# Substitutions in a nanobody designed against an ArnR1-like protein

The target is an ArnR1-like winged helix-turn-helix domain-containing protein from Candidatus Bathyarchaeota archaeon.

Target sequence: MERRDHLIIIAEILRIAKKGVKKTHLVYKANLNHALLEKYLEKLEKQGLISRNTESERKIQTTERGRQFVEKFLNLQAVIPF

Starting nanobody binder, numbered sequentially rather than by an antibody scheme: QVQLQESGGGLVQAGGSLRLSCAASERSSNIHIMGWFRQGPGKEREFAAAITWSDGRTYYADSVKGRFTISRDNDKNTVYLQMNSLKPDDTAVYYCAAIEFKWGEDGGPPTLDAYWGQGTQVTVSS

Backbone model:
Amino acid sequence: MERRDHLIIIAEILRIAKKGVKKTHLVYKANLNHALLEKYLEKLEKQGLISRNTESERKIQTTERGRQFVEKFLNLQAVIPF
Amino acid sequence: QVQLQESGGGLVQAGGSLRLSCAASERSSNIHIMGWFRQGPGKEREFAAAITWSDGRTYYADSVKGRFTISRDNDKNTVYLQMNSLKPDDTAVYYCAAIEFKWGEDGGPPTLDAYWGQGTQVTVSS
């Protein structure tokens, strides 16, 4: 009944941003509000999972470390269907 | 490291019931999912049931739907598996599993790990 688990939200953000995405599109695709997404993005950036310093387009993009995290998450999800 | 201890296994006749318990060794807000797997004689380990901690959503293998119920006690870091209408095909070692997620500290990456218990034997006689 409550909010999605933090782990699921993180994995969704990283999956959506694999090829780069504008913040407004990410809010919509991840079904978040702006303030909540910004909290996740700050933490994900500090952890090295995303980058948002694309000068020309201000895109949010999952880093290599972020892609490795998603791969590990998907491997677990293939065993435990959650 | 999270350690998991299963209990509640045993011998039961077909049609009977058993309740398994699995306690996590740590009070950890970092456990996001707990569940049960089973391995029957000569078979590969297979998923049985899982529950997410934050929202209590449950997931079941088709072979146990309607007969098994997973539940949790957040205060005790414990999950339960109520097994009803047991069949000889349910005979297996049942393993508890947990998924832990932790944000990284000072320059370290976040971690996502799975932990397994040592298993408890369930034997269903005809």

Every structure here, and every gain, loss or tie in binding, is a computational estimate rather than a measurement.

## 1. Y59W+F101Y

In the starting design, our first parent, Y59 in CDR2 rests against the target's P81 and F82, while F101 in CDR3 meets its L7, I10 and F69. How would binding shift if the binder took on Y59W+F101Y?

It would likely weaken sharply. The candidate cannot be placed reliably on the target, so there are no new contacts to read. Either the larger ring at 59 or the hydroxyl at 101 could be responsible, and the pair cannot tell us which. The parent stays.

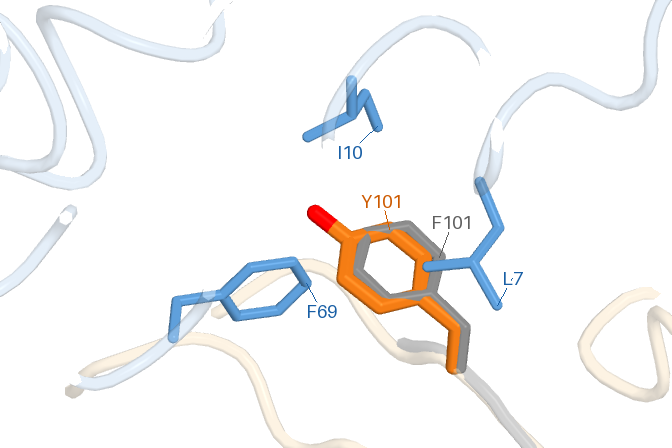
F101Y beside the target's L7, I10 and F69, with the old side chain gray, the new one orange and target residues blue, as in all the close-ups. These views use one predicted model apiece and draw its polar contacts as dashes; the text follows the consensus of the predictions, so the two can differ.

## 2. W103I

The binder's W103, in CDR3, spans the target's I10, K43, L44 and Q47. Does W103I cost us anything in binding?

Yes, a great deal of predicted binding is lost. Isoleucine keeps K43 and Q47 but no longer reaches the hydrophobic I10 and L44, which probably need the broad indole ring. Elsewhere, the binder's I99 loses the target's I80 and F82, and its D55 comes near the like-charged target D5. A new salt bridge from binder R57 to target E2 does not compensate, and W103 is retained.

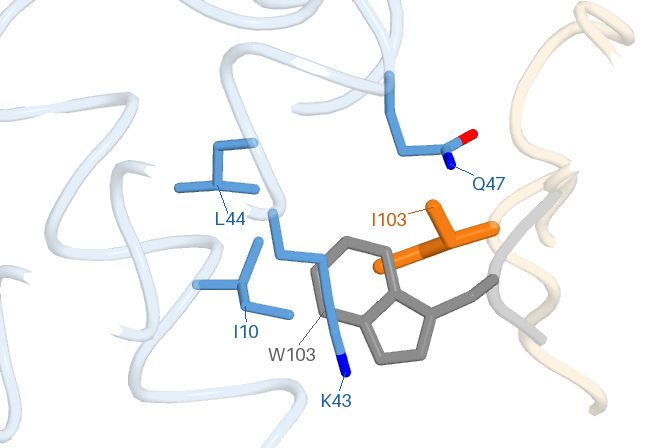
W103I with the target's I10, K43, L44 and Q47.

## 3. L112E

L112 in the binder's CDR3 nestles among the target's L7, F69, K72, F73 and L76, and makes a backbone hydrogen bond to K72. Is L112E a better binder, a worse one, or equivalent?

It is predicted to be much worse, and no dependable complex emerges. Glutamate might seem a partner for K72, but the site is mostly hydrophobic, and burying a carboxylate there probably carries a heavy desolvation cost. Leucine stays.

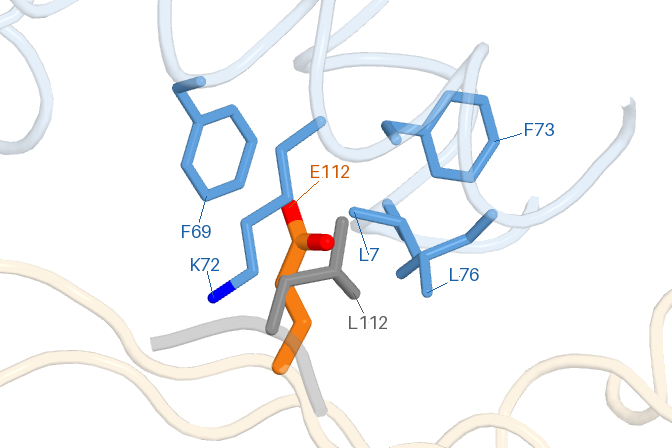
L112E with the target's L7, F69, K72, F73 and L76.

## 4. I33Y

The binder's I33, in CDR1, touches the target's C-terminal F82. What consequence does I33Y have for binding?

Essentially none is predicted. Tyrosine covers the target's I80, P81 and F82 and hydrogen-bonds to the P81 backbone, while the binder's H32 picks up target H6. However, binder H32 and S54 lose packing against target D5, and binder Y59 loses P81. The gains and losses plausibly cancel, and the substitution is not carried forward.

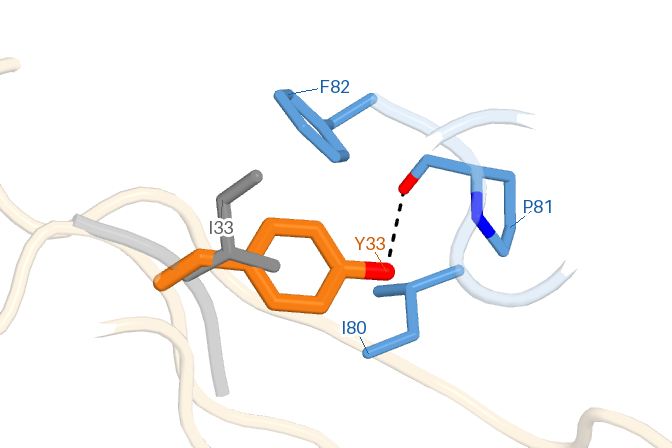
I33Y with the target's I80, P81 and F82.

## 5. G104K

G104 in the binder's CDR3 makes a backbone hydrogen bond to the target's Q47. How would binding shift with G104K?

It would likely weaken a great deal. The hydrogen bond survives, so the contacts do not explain the loss. The loop may need a backbone shape that suits glycine, or the added positive charge may be unwelcome. Glycine stays.

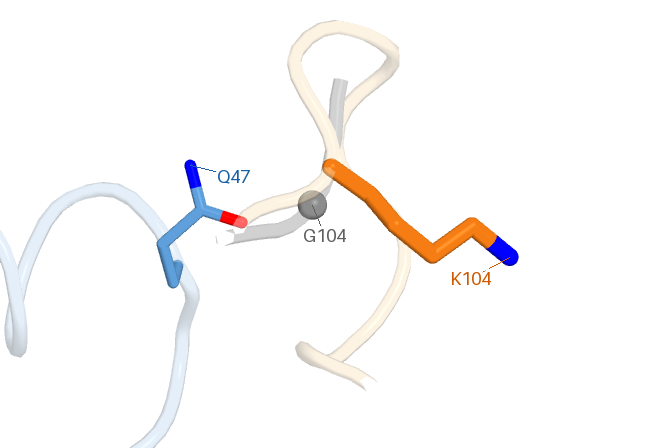
G104K with the target's Q47.

## 6. F101Y

The binder's F101 lies against the target's hydrophobic L7, I10 and F69. Does F101Y alone cost us anything?

Yes, the predicted loss is large, and again the binding arrangement is uncertain. Tyrosine differs only by a hydroxyl, which probably finds neither room nor a hydrogen-bond partner here. This substitution could account for candidate 1 by itself, leaving the effect of Y59W unknown. The parent is unchanged.

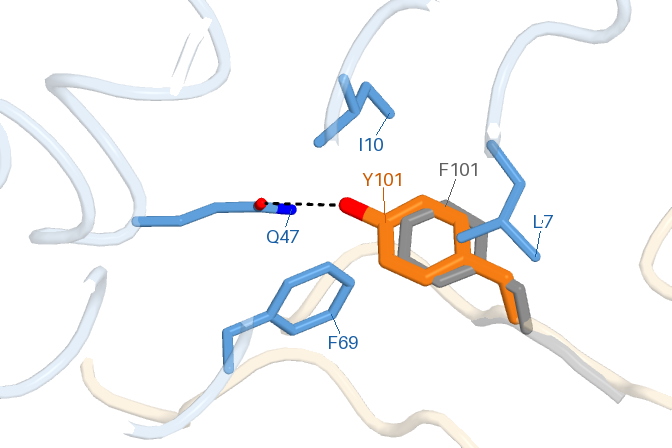
F101Y with the target's L7, I10, Q47 and F69.

## 7. G104Y+P110S

In the binder's CDR3, G104 hydrogen-bonds to the target's Q47, and P110 sits against its Q47, L49 and F69. Is G104Y+P110S better, worse, or equivalent?

It is a worse binder by prediction. Y104 keeps the backbone bond, but S110 only grazes the target's Q47, L49, R65 and F69. The binder's P109 also loses target R65, and its I99 loses F82. Giving up proline's rigid, nonpolar ring is a plausible cause, though tyrosine may share the blame. Neither substitution is kept.

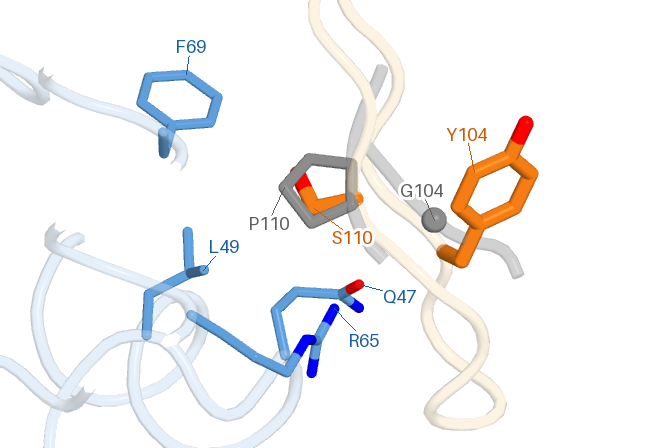
G104Y+P110S with the target's Q47, L49, R65 and F69.

## 8. P110R+L112I

The binder's P110 covers the target's Q47, L49 and F69, next to the hydrophobic site that holds binder L112. What does P110R+L112I do to binding?

Predicted binding becomes much weaker. R110 leaves proline's partners and just brushes the target's K72, another positive residue. I112 loses L76 and the backbone bond to K72, while the binder's I99 loses target I80 and F82. The loop probably seats less well, but the two effects cannot be separated. The parent stands.

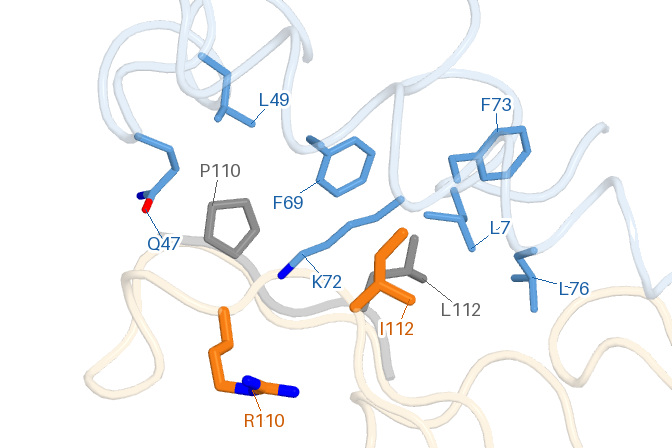
P110R+L112I with the target's L7, Q47, L49, F69, K72, F73 and L76.

## 9. W53L

W53 in the binder's CDR2 has no consistent contact with the target. How would binding shift with W53L?

It would probably strengthen. Leucine makes no lasting contact either, but its neighbor T52 now meets the target's D5. The effect appears indirect: removing a bulky ring may let CDR2 settle against the target. This candidate becomes the parent.

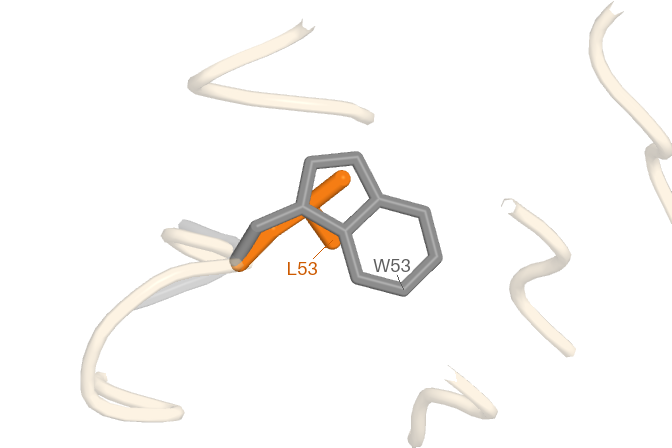
W53L, with no target residue close enough to be drawn.

## 10. L112M

The binder's L112 still occupies the site formed by the target's L7, F69, K72, F73 and L76. Does L112M cost us anything?

Yes, predicted binding is lost. Methionine keeps the same partners and the backbone bond to K72, so the contacts offer no explanation. Its flexible, unbranched chain may fit less snugly than leucine. The W53L parent remains.

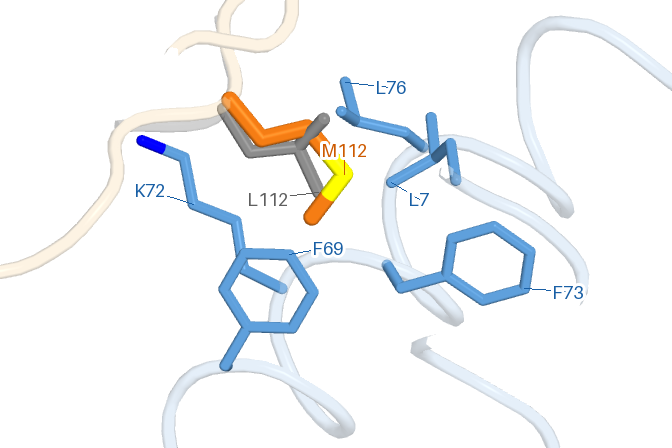
L112M with the target's L7, F69, K72, F73 and L76.

## 11. L112W

Leucine at binder position 112 touches the target's L7 as well as F69, K72, F73 and L76 along one helix. Is L112W better, worse, or equivalent?

It is predicted to be far worse. Tryptophan keeps the helix contacts but loses L7. The binder's H32 loses L7 too, and its I99 loses target I80 and F82, although binder F47 gains I80. The large ring probably props the interface apart, suggesting that shape matters here as well as hydrophobicity. Leucine is retained.

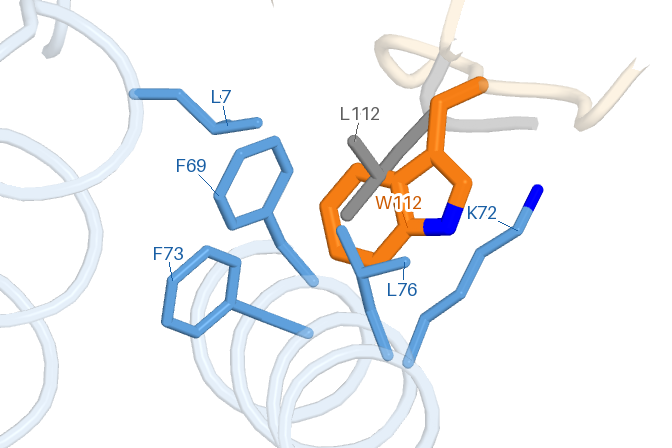
L112W with the target's L7, F69, K72, F73 and L76.

## 12. G107R

G107 in the binder's CDR3 makes only glancing contact with the target's R65. What consequence does G107R have?

Predicted binding is about unchanged. R107 makes a backbone hydrogen bond to R65, an interaction that needs no arginine side chain. The side chain probably faces solvent, where it does little either way. It is not adopted.

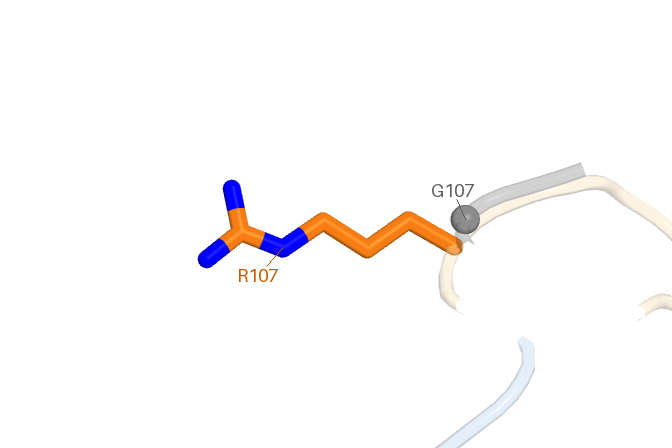
G107R, with no target residue close enough to be drawn.

## 13. I33P+P110G

The binder's I33 touches the target's F82, and its P110 lies against the target's L49 and F69. How would binding shift with I33P+P110G?

It would likely weaken severely, and the model settles on no trustworthy complex. Proline could distort CDR1, while glycine could loosen CDR3 and leave a hydrophobic patch uncovered. Either might be enough, and both are dropped.

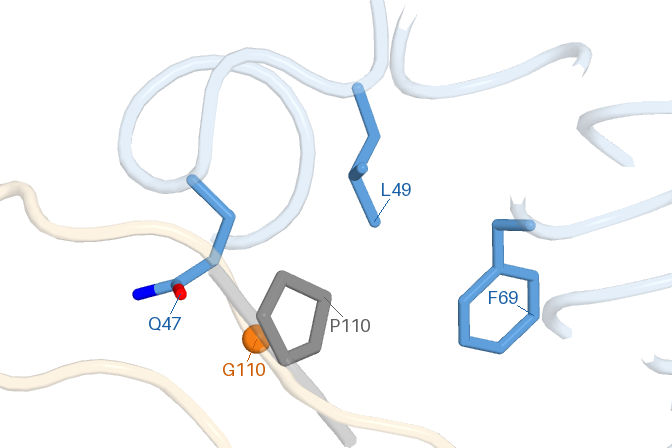
P110G with the target's Q47, L49 and F69.

## 14. H32S

H32 in the binder's CDR1 hydrogen-bonds to the target's D5 and leans against D5 and L7. Does H32S cost us anything?

Yes, binding is predicted to fall. Serine keeps L7 but loses D5 altogether, and the binder's T52 loses D5 as well. Although serine can donate a hydrogen bond, it is probably too short to reach the carboxylate. Histidine stays.

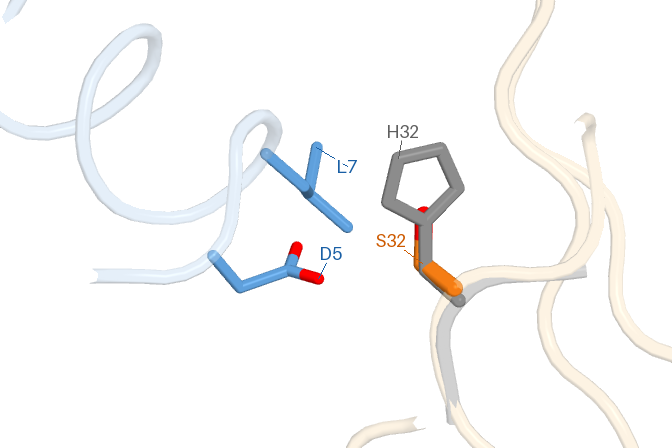
H32S with the target's D5 and L7.

## 15. G108N

G108 in the binder's CDR3 only skims the target's Q47. Is G108N better, worse, or equivalent?

The prediction is roughly equivalent. Asparagine has the same faint contact with Q47, so this peripheral position seems to accept a small polar side chain without profiting from it. The parent is kept.

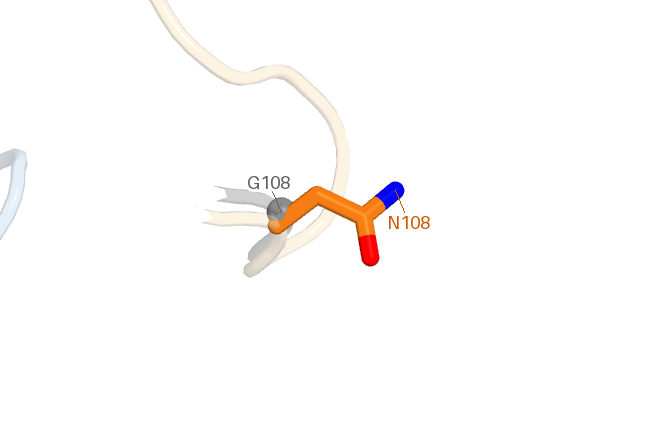
G108N, with no target residue close enough to be drawn.

## 16. T52I

The binder's T52, in CDR2, rests against the target's D5. What consequence does T52I have?

Predicted binding becomes stronger. Isoleucine touches the same residue, so the contacts alone do not say why. Threonine makes no hydrogen bond to D5, and a larger nonpolar side chain with the same β-branching may fill the space better or steady the loop. The new parent carries T52I+W53L.

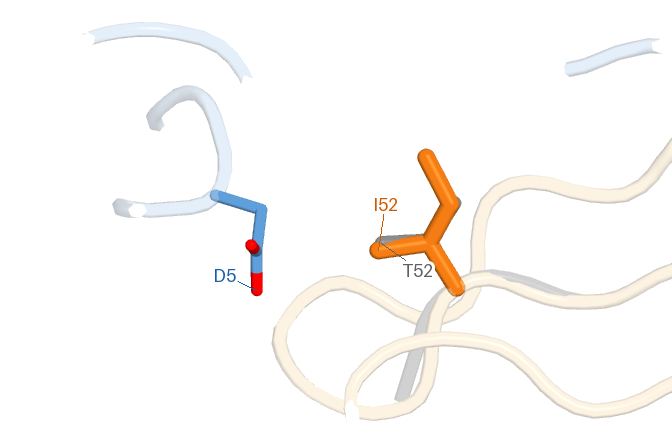
T52I with the target's D5.

## 17. T111S+A114L

In the binder's CDR3, T111 has no stable target contact, and A114 lightly touches the target's L76. How would binding shift with T111S+A114L?

It would probably strengthen. S111 stays clear of the target, whereas L114 fits against the target's L76 and V79, extending the hydrophobic interface along their helix. That makes leucine the likelier contributor, but neither substitution is tested alone. Both pass into the new parent.

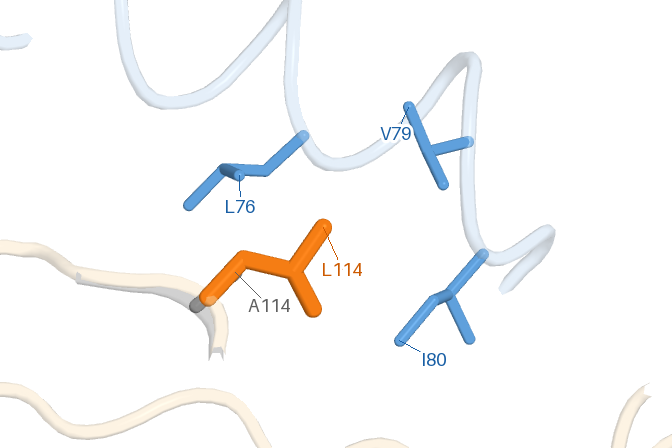
A114L with the target's L76, V79 and I80.

## 18. P110L

In this parent, the binder's P110 contacts the target's L49 and F69. Does P110L cost us anything?

Yes, the predicted loss is large. Leucine keeps L49 and F69 and adds Q47, but the binder's neighboring P109 loses target R65. Since a hydrophobic replacement does so poorly, proline probably matters for fixing the loop's shape. That reading also fits the paired candidates with serine, arginine or glycine here. Proline stays.

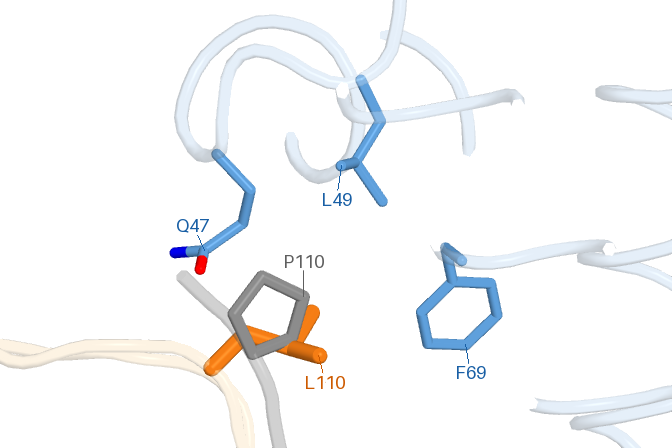
P110L with the target's Q47, L49 and F69.

## What this target wants from a binder

The best design is candidate 17, which carries T52I+W53L+T111S+A114L. It is predicted to bind far better than the starting design, and its interface is modelled with confidence.

Final sequence: QVQLQESGGGLVQAGGSLRLSCAASERSSNIHIMGWFRQGPGKEREFAAAIILSDGRTYYADSVKGRFTISRDNDKNTVYLQMNSLKPDDTAVYYCAAIEFKWGEDGGPPSLDLYWGQGTQVTVSS

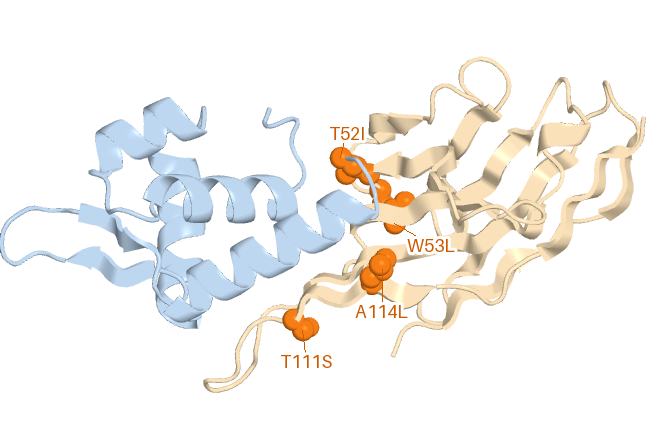
The final complex, with the target pale blue, the binder pale orange and side chains that differ from the start as orange spheres.

The predictions favor a closely fitted hydrophobic CDR3. The binder needs phenylalanine at 101 for the target's L7, I10 and F69, tryptophan at 103 to reach I10 and L44, and leucine at 112 for the site between L7, F69, F73 and L76. P110 and G104 are best retained, probably for the loop's shape.

Toward the target's C terminus, they favor nonpolar cover. Binder L114, introduced together with S111, meets L76 and V79. The binder's I33, F37, F47, Y59, I99 and W116 complete the contact with the stretch from L76 to F82, though most of these are untested.

Around the target's D5, they favor histidine at binder position 32 for its hydrogen bond, isoleucine at 52, and leucine over tryptophan at 53. Binder S54 also hydrogen-bonds to D5, and binder D113 forms a salt bridge with target K72, but neither is varied.

The changes to avoid are a hydroxyl at 101, a charge or a different shape at 112, smaller residues at 32 or 103, lysine at 104, and loss of proline at 110. Binder positions 33, 107 and 108 each tolerate the single substitution tried, without predicted gain. The predicted improvements all come from around the edge of a core left intact.